Designing a nanobody against an MGMT family protein

The target is an MGMT family protein from Bacillota, possibly just one domain of it: MTSFQKIVYEATKRIPFGKVATYQDIATMIGMPKAVRAVGNALHNNPEMITIPCHRIVNSRGGLARNFGFNGLNGQKALLENEGIVVKDYRVNLSVYRALTL

The starting nanobody, numbered sequentially along its chain: EVQLVESGGGLVQPGGSLRLSCAASGRTSSALYMGWFRQAPGKGRELVASIGRSGTDTYYPDSVEGRFTISRDNAKRMVYLQMNSLRAEDTAVYYCAALLILPSGLPALYWGQGTQVTVSS

Modelled complex:
Amino acid sequence: MTSFQKIVYEATKRIPFGKVATYQDIATMIGMPKAVRAVGNALHNNPEMITIPCHRIVNSRGGLARNFGFNGLNGQKALLENEGIVVKDYRVNLSVYRALTL
Amino acid sequence: EVQLVESGGGLVQPGGSLRLSCAASGRTSSALYMGWFRQAPGKGRELVASIGRSGTDTYYPDSVEGRFTISRDNAKRMVYLQMNSLRAEDTAVYYCAALLILPSGLPALYWGQGTQVTVSS
């Protein structure tokens, strides 16, 4: 696991239960606001998927990840719905669910 | 307690078939998803198939779609991976996995010990 991956994963752990953040939010939180694509790559590369709530990260329009690492869009949807988040057409309403501070 | 035990691995020629089995015990009957991952030497683990609680919500990456089929028998607490048209690049240790939600609300993956699949002429 690279140092960049570790930083991204630690930031991801700070997203509260029942809330989401965007890939841009994570990039900003780690002090690298231009590294949005690299954040996405770190989350989708195959590290051990233990305790890191990657399912809480969505795109800038609230859209879920097609290649989410367990069952794609439906896997991410199921994990978010388990937290009480309403998912419609594989999208989350950011005005309702985006974490206020990270 | 979650326990997953794989079987069915072995040596097979290119183009051949194998069927992997995963016996699940403990809280795995309520898992959101069950799946198969593989790890080739020097590489990370990658998902090759997953199946939801209903048995009809399946997912395959492009590398195996059309060749691999996951199924589950909830009464027997078994998950199967039928692997057809095997290729040398399918050589890996195959792990059964279960995705659960912990009481904390965080997802967790539980793993079996793995079963070796070797595709070689």

Every structure here, and every gain or loss in binding, is a computational estimate rather than a measurement.

1. Ile101Leu + Pro103Thr + Leu106Pro + Pro107Ala remodels the binder's CDR3. Ile101 packs against target Leu79 and Asn82, Pro103 has no steady contact, Leu106 grazes target Pro53 and Arg56, and Pro107 rests on target His55. Would you agree that this design is predicted to beat the starting one? Yes, it is, and it becomes the incumbent. Leu101 keeps Asn82, Thr103 stays free, Pro106 brushes Phe17 and Asn82, and Ala107 brushes Ile50, Leu79 and Asn82. The backbone of binder Gly105 gains a hydrogen bond to Asn82. Moving the prolines may reshape the loop to allow that bond, though no single replacement can take the credit.

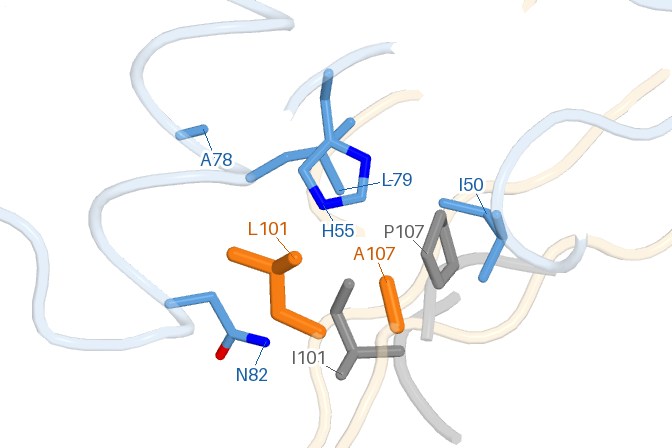
Pro107Ala and Ile101Leu near target Ile50, His55, Leu79 and Asn82, with old side chains gray, new ones orange and target residues blue. Only one of the repeated predictions is pictured each time, with dashes for its possible hydrogen bonds; the description keeps to bonds found in a majority of the models.

2. Tyr33Leu + Ala107Met changes CDR1 and CDR3. Tyr33 packs against target Phe70, Asn71 and Gly75 and hydrogen-bonds to Asn71, while Ala107 lightly touches target Ile50, Leu79 and Asn82. Does this sacrifice predicted binding strength? Yes, a great deal, and the design cannot be placed reliably on the target. Leucine may be a poor substitute for a broad, flat ring, or methionine may crowd the loop.

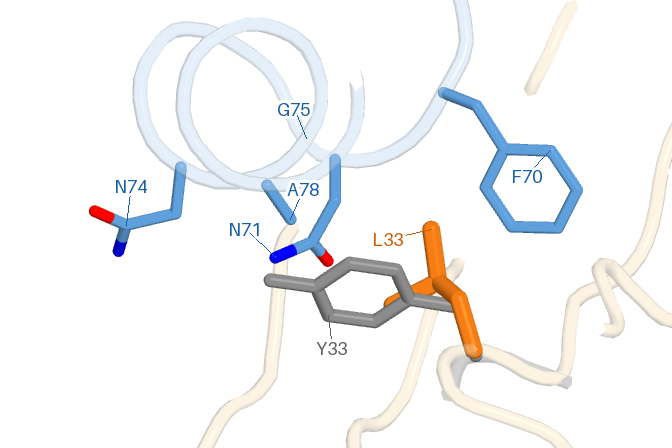
Tyr33Leu, laid onto the incumbent's pose, near target Phe70, Asn71 and Gly75.

3. Leu102Arg + Gly105Ile alters CDR3, where Leu102 grazes target Asn82 and Gly105 bonds to it through the backbone. Is this design predicted to be stronger than the incumbent? No, far weaker, with no dependable binding position. Glycine can adopt backbone angles that branched isoleucine cannot, so one plausible cause is distortion of the turn that presents the hydrogen bond.

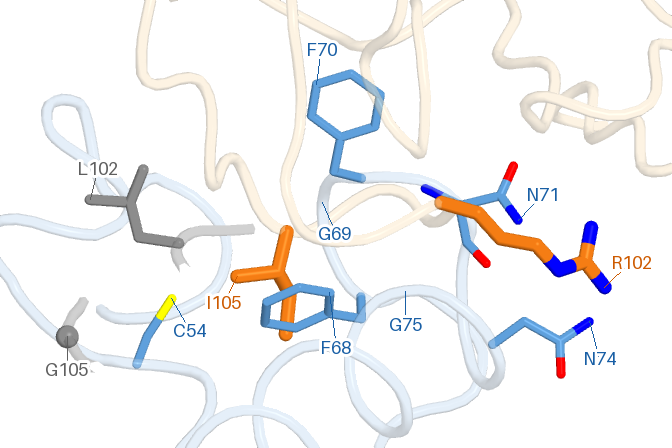
Gly105Ile and Leu102Arg, laid onto the incumbent's pose, with target Cys54, Phe70, Asn71 and Asn74 among the residues drawn.

4. Leu32Ile + Tyr33Arg replaces CDR1 neighbors. Leu32 lies against target Ala78, and Tyr33 covers target Phe70, Asn71 and Gly75. Does this improve modelled binding? No, it is a large regression, and the arrangement of the complex becomes uncertain. Leucine to isoleucine is chemically mild, so suspicion falls on arginine, which brings a flexible, charged chain to an uncharged patch previously covered by a ring.

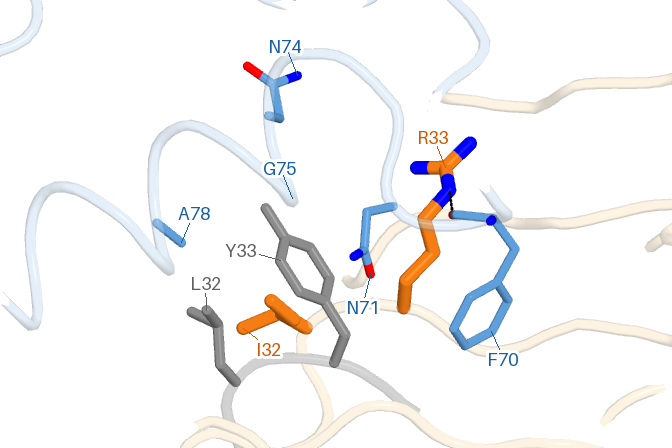
Tyr33Arg and Leu32Ile near target Phe70, Asn71, Gly75 and Ala78.

5. Leu32Met + Asp57His + Ala97Val + Leu102Tyr spans all three binding loops. Leu32 touches target Ala78, Asp57 in CDR2 hydrogen-bonds to target Asn71, Ala97 at the base of CDR3 meets target Phe70, and Leu102 skims target Asn82. Is the combination predicted to harm or help? To harm, severely, and no credible complex emerges. Histidine may not reproduce aspartate's hydrogen bond, and valine may crowd Phe70, but the four effects cannot be separated.

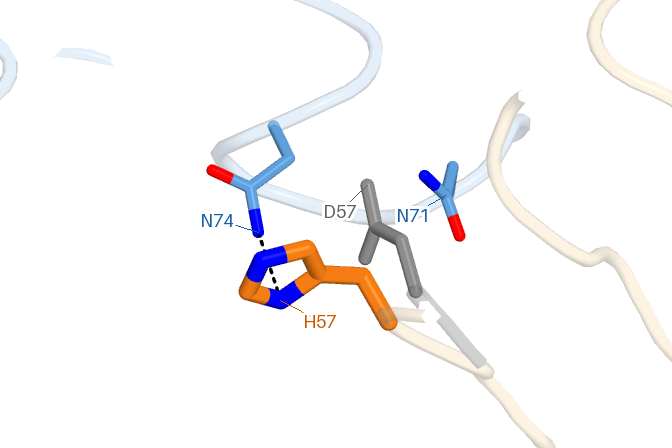
Asp57His beside target Asn71 and Asn74.

6. Leu101Ile + Pro106Leu + Ala107Pro + Ala108Glu restores three original CDR3 residues and adds an acidic one. Leu101 packs against target Asn82, Pro106 grazes target Phe17 and Asn82, Ala107 brushes target Ile50, Leu79 and Asn82, and Ala108 has no lasting contact. Is the design expected to hold the target as well as before? No, less well. Ile101 keeps Asn82, Leu106 grazes only Phe17, Pro107 packs against Ile50 and Leu79, and Glu108 just reaches Ile50. The added packing may be outweighed by a less suitable loop shape or by a charge beside hydrophobic Ile50.

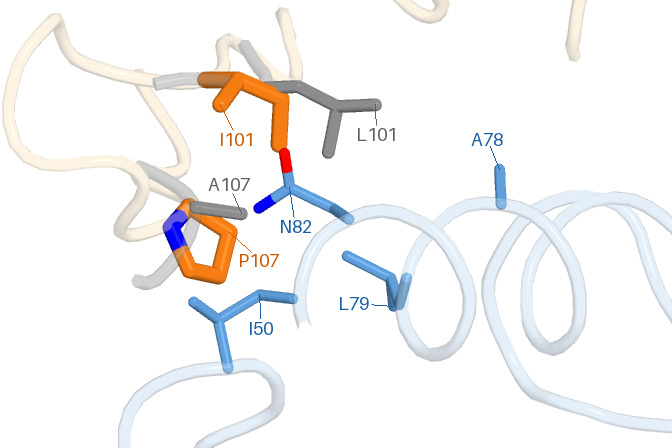
Ala107Pro and Leu101Ile near target Ile50, Leu79 and Asn82.

7. Tyr59His + Leu99Glu changes CDR2 and CDR3. Tyr59 lies over target Asn71 and Gly72, and Leu99 nestles among target Ile50, Phe70 and Leu79. Would you agree that this design is predicted to outdo the incumbent? No, it does far worse, and its position on the target is unresolved. Burying a carboxylate among hydrophobic side chains is usually costly, and histidine's smaller ring may add to the loss.

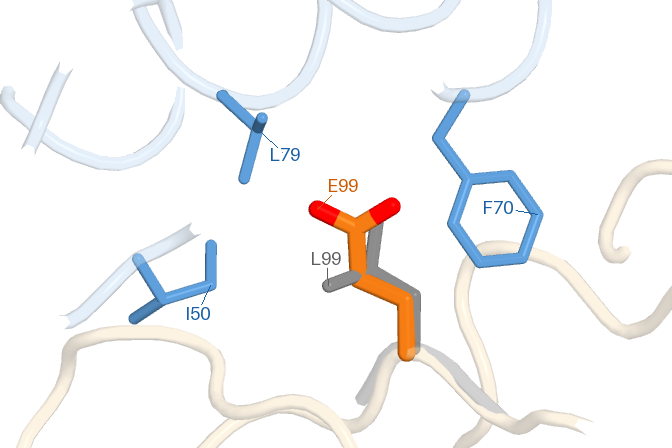
Leu99Glu, laid onto the incumbent's pose, near target Ile50, Phe70 and Leu79.

8. Tyr59Arg + Ala97Tyr replaces the ring over target Asn71 and Gly72 and the methyl group against target Phe70. Does it give up computed binding strength? Yes, heavily, leaving no trustworthy placement. There may be too little room beside Phe70 for tyrosine, and arginine may cover the target's loop less well than a rigid ring.

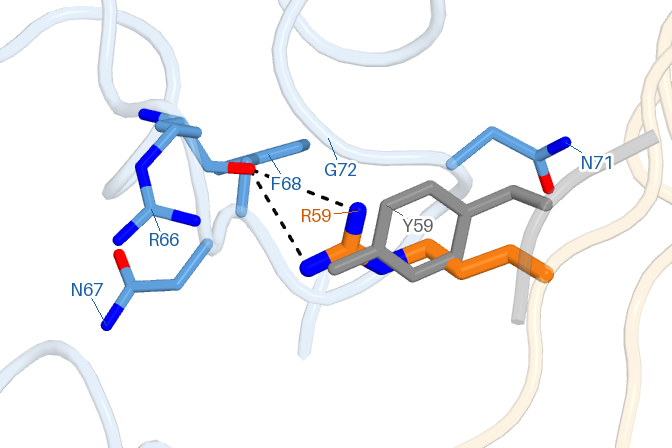
Tyr59Arg near target Arg66, Asn67, Asn71 and Gly72.

9. Tyr59Ser + Ala107Gly shrinks two side chains, one packed against target Asn71 and Gly72, the other grazing target Ile50, Leu79 and Asn82. Is the result a stronger binder in the prediction? No, much weaker, and it finds no convincing fit. Serine is probably too short to replace the ring's packing, while glycine could loosen CDR3.

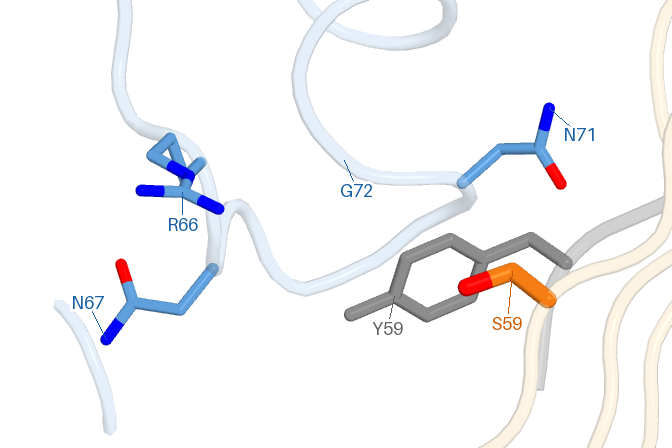
Tyr59Ser near target Asn67, Asn71 and Gly72.

10. Tyr59Thr + Leu99Phe takes the ring away from target Asn71 and Gly72 and puts one where leucine meets target Ile50, Phe70 and Leu79. Is that a predicted improvement? No, a steep regression, with the docking left in doubt. Phenylalanine is hydrophobic but may be the wrong shape for this spot. Losing Tyr59, as in the previous three designs, could also explain the result.

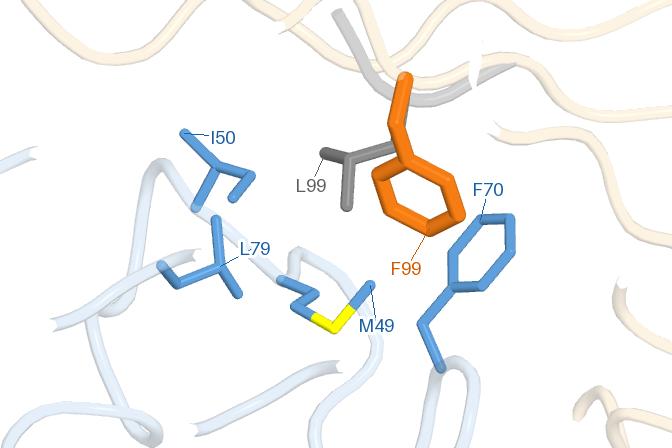
Leu99Phe, laid onto the incumbent's pose, near target Met49, Ile50, Phe70 and Leu79.

11. Leu32Glu + Tyr33Phe changes CDR1, where Leu32 packs against target Ala78, and Tyr33 covers target Phe70, Asn71 and Gly75 while hydrogen-bonding to Asn71. Is the pair predicted to harm or help? To help greatly, and this becomes the incumbent. Glu32 has no steady contact. Phe33 gives up the hydrogen bond but keeps the packing and extends it to Ala78, which binder Leu101 now also touches. Together with the leucine and arginine results, this suggests that position 33 needs the ring more than the hydroxyl. Glu32 may contribute by vacating Ala78 or by favoring water.

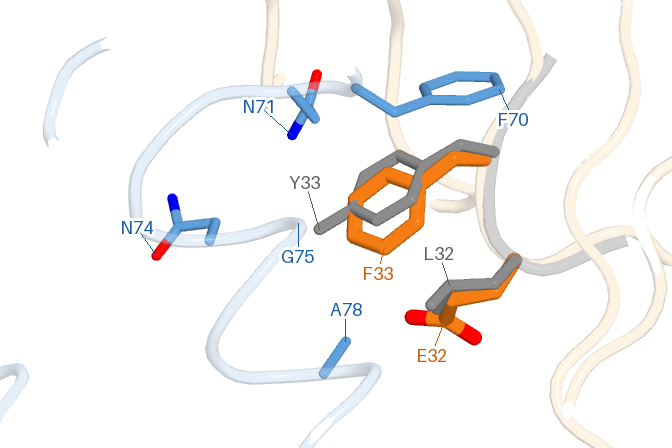
Tyr33Phe and Leu32Glu near target Phe70, Asn71, Gly75 and Ala78.

12. Asp57Leu + Ala97Phe introduces two large hydrophobic side chains. Asp57 now hydrogen-bonds to target Asn71 and Asn74 and packs against the latter, while Ala97 touches target Phe70. Does the modelled design still hold on as well? No, far less well, and no reliable complex forms. Leucine's side chain cannot hydrogen-bond to the asparagines, and phenylalanine probably overfills the space beside Phe70.

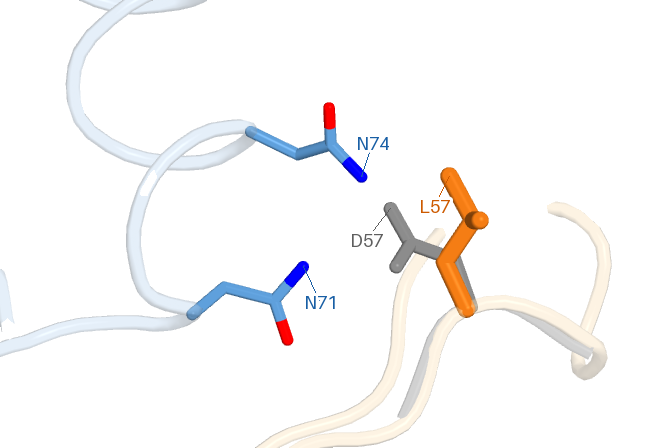
Asp57Leu, laid onto the incumbent's pose, beside target Asn71 and Asn74.

13. Ser50Arg + Leu101Val affects CDR2 and CDR3. Ser50 packs against target Phe70 and Asn71 and hydrogen-bonds to both the backbone and side chain of Asn71. Leu101 rests on target Ala78 and Asn82. Would you agree that this design is predicted to bind better? No, it is far worse, with no clear position on the target. Arginine is probably too long for the close fit that serine makes, and valine may fall short of the target's helix.

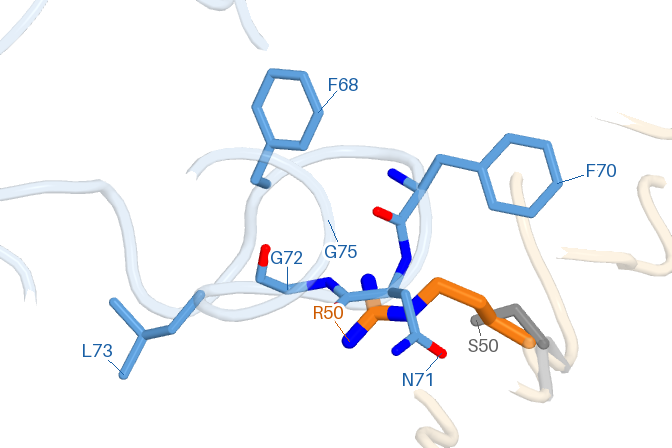
Ser50Arg, laid onto the incumbent's pose, near target Phe68, Phe70, Asn71 and Gly72.

14. Leu101Ser + Leu109Ile replaces two CDR3 leucines, the first against target Ala78 and Asn82, the second against target Phe70. Does this cost predicted binding strength? Yes, a lot, and how the two chains meet becomes unclear. Serine offers little hydrophobic surface to the helix, and isoleucine, branching closer to the backbone, may fit Phe70 less well.

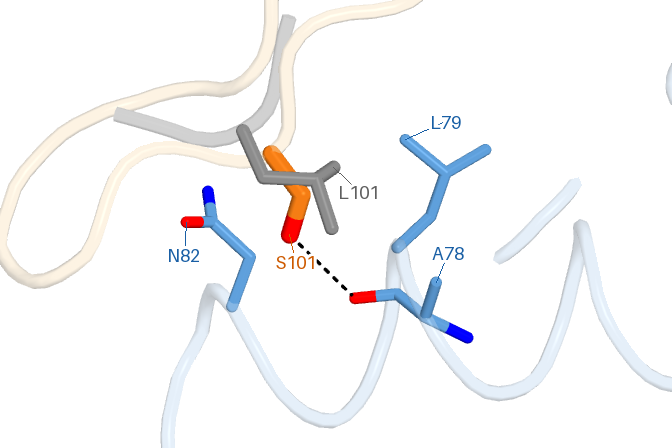
Leu101Ser near target Ala78, Leu79 and Asn82.

15. Tyr59Val + Ala97Thr puts branched side chains where tyrosine covers target Asn71 and Gly72 and alanine meets target Phe70. Is this computed to be stronger than the incumbent? No, far weaker. Val59 still touches Asn71 but loses Gly72, and Thr97 remains against Phe70. The lost coverage fits a need for tyrosine's broad ring, while threonine may place unwelcome bulk and a polar hydroxyl against Phe70.

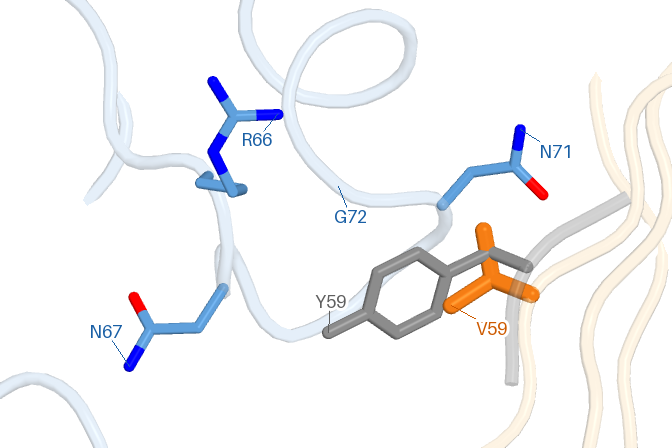
Tyr59Val near target Asn67, Asn71 and Gly72.

16. Leu100Val + Leu102Arg changes CDR3, where Leu100 has no steady contact and Leu102 only skims target Asn82. Does predicted binding improve? Yes, and this becomes the incumbent. Val100 still makes no lasting contact, while Arg102 hydrogen-bonds to Asn82 through its backbone. Since that bond does not use the side chain, the pair may work by adjusting the loop's shape. Arg102 is tolerated here, which points toward Gly105Ile as the problem in design 3, although the surrounding sequence differs.

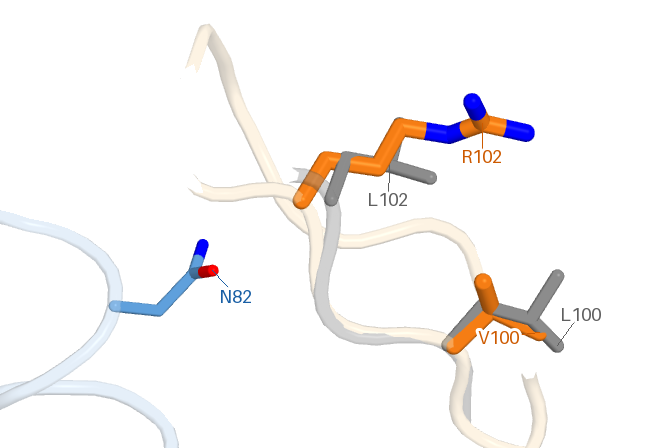
Leu102Arg and Leu100Val with target Asn82.

The best design overall is design 16, which also carries the replacements from designs 1 and 11. It is predicted to bind far better than the starting nanobody, with a confidently modelled interface.

Its sequence: EVQLVESGGGLVQPGGSLRLSCAASGRTSSAEFMGWFRQAPGKGRELVASIGRSGTDTYYPDSVEGRFTISRDNAKRMVYLQMNSLRAEDTAVYYCAALVLRTSGPAALYWGQGTQVTVSS

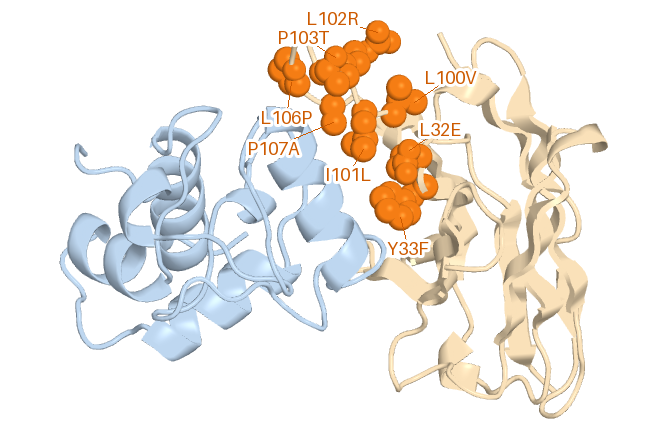
The whole final complex, with the target pale blue, the binder pale orange and side chains that differ from the start as orange spheres.

What does this target want from a binder? The predictions favor a close hydrophobic fit around target Phe70, supplied by binder Phe33, framework Phe37, a small Ala97, Leu99 and Leu109. Leu99 also reaches target Ile50 and Leu79, and framework Leu47 meets target Gly69. At target Asn71, they favor short hydrogen-bonding partners, binder Ser50 and Asp57, with Asp57 also serving target Asn74 and the ring of Tyr59 covering Asn71 and Gly72. Along the target's helix, they favor Phe33 against Gly75 and Ala78, Leu101 against Ala78 and Asn82, and a CDR3 shaped to offer Asn82 backbone hydrogen bonds from positions 102 and 105.

The predictions disfavor losing the ring at binder position 33 or 59, adding bulk at 50, 97 or 105, removing the carboxylate at 57, putting a charge or a ring at 99, and shortening 101. Charge appears acceptable at 32 and 102, where the side chains do no steady packing against the target. Every design changes several residues at once, so these preferences are inferences, best supported where a pattern recurs, as at 33, 59 and 97.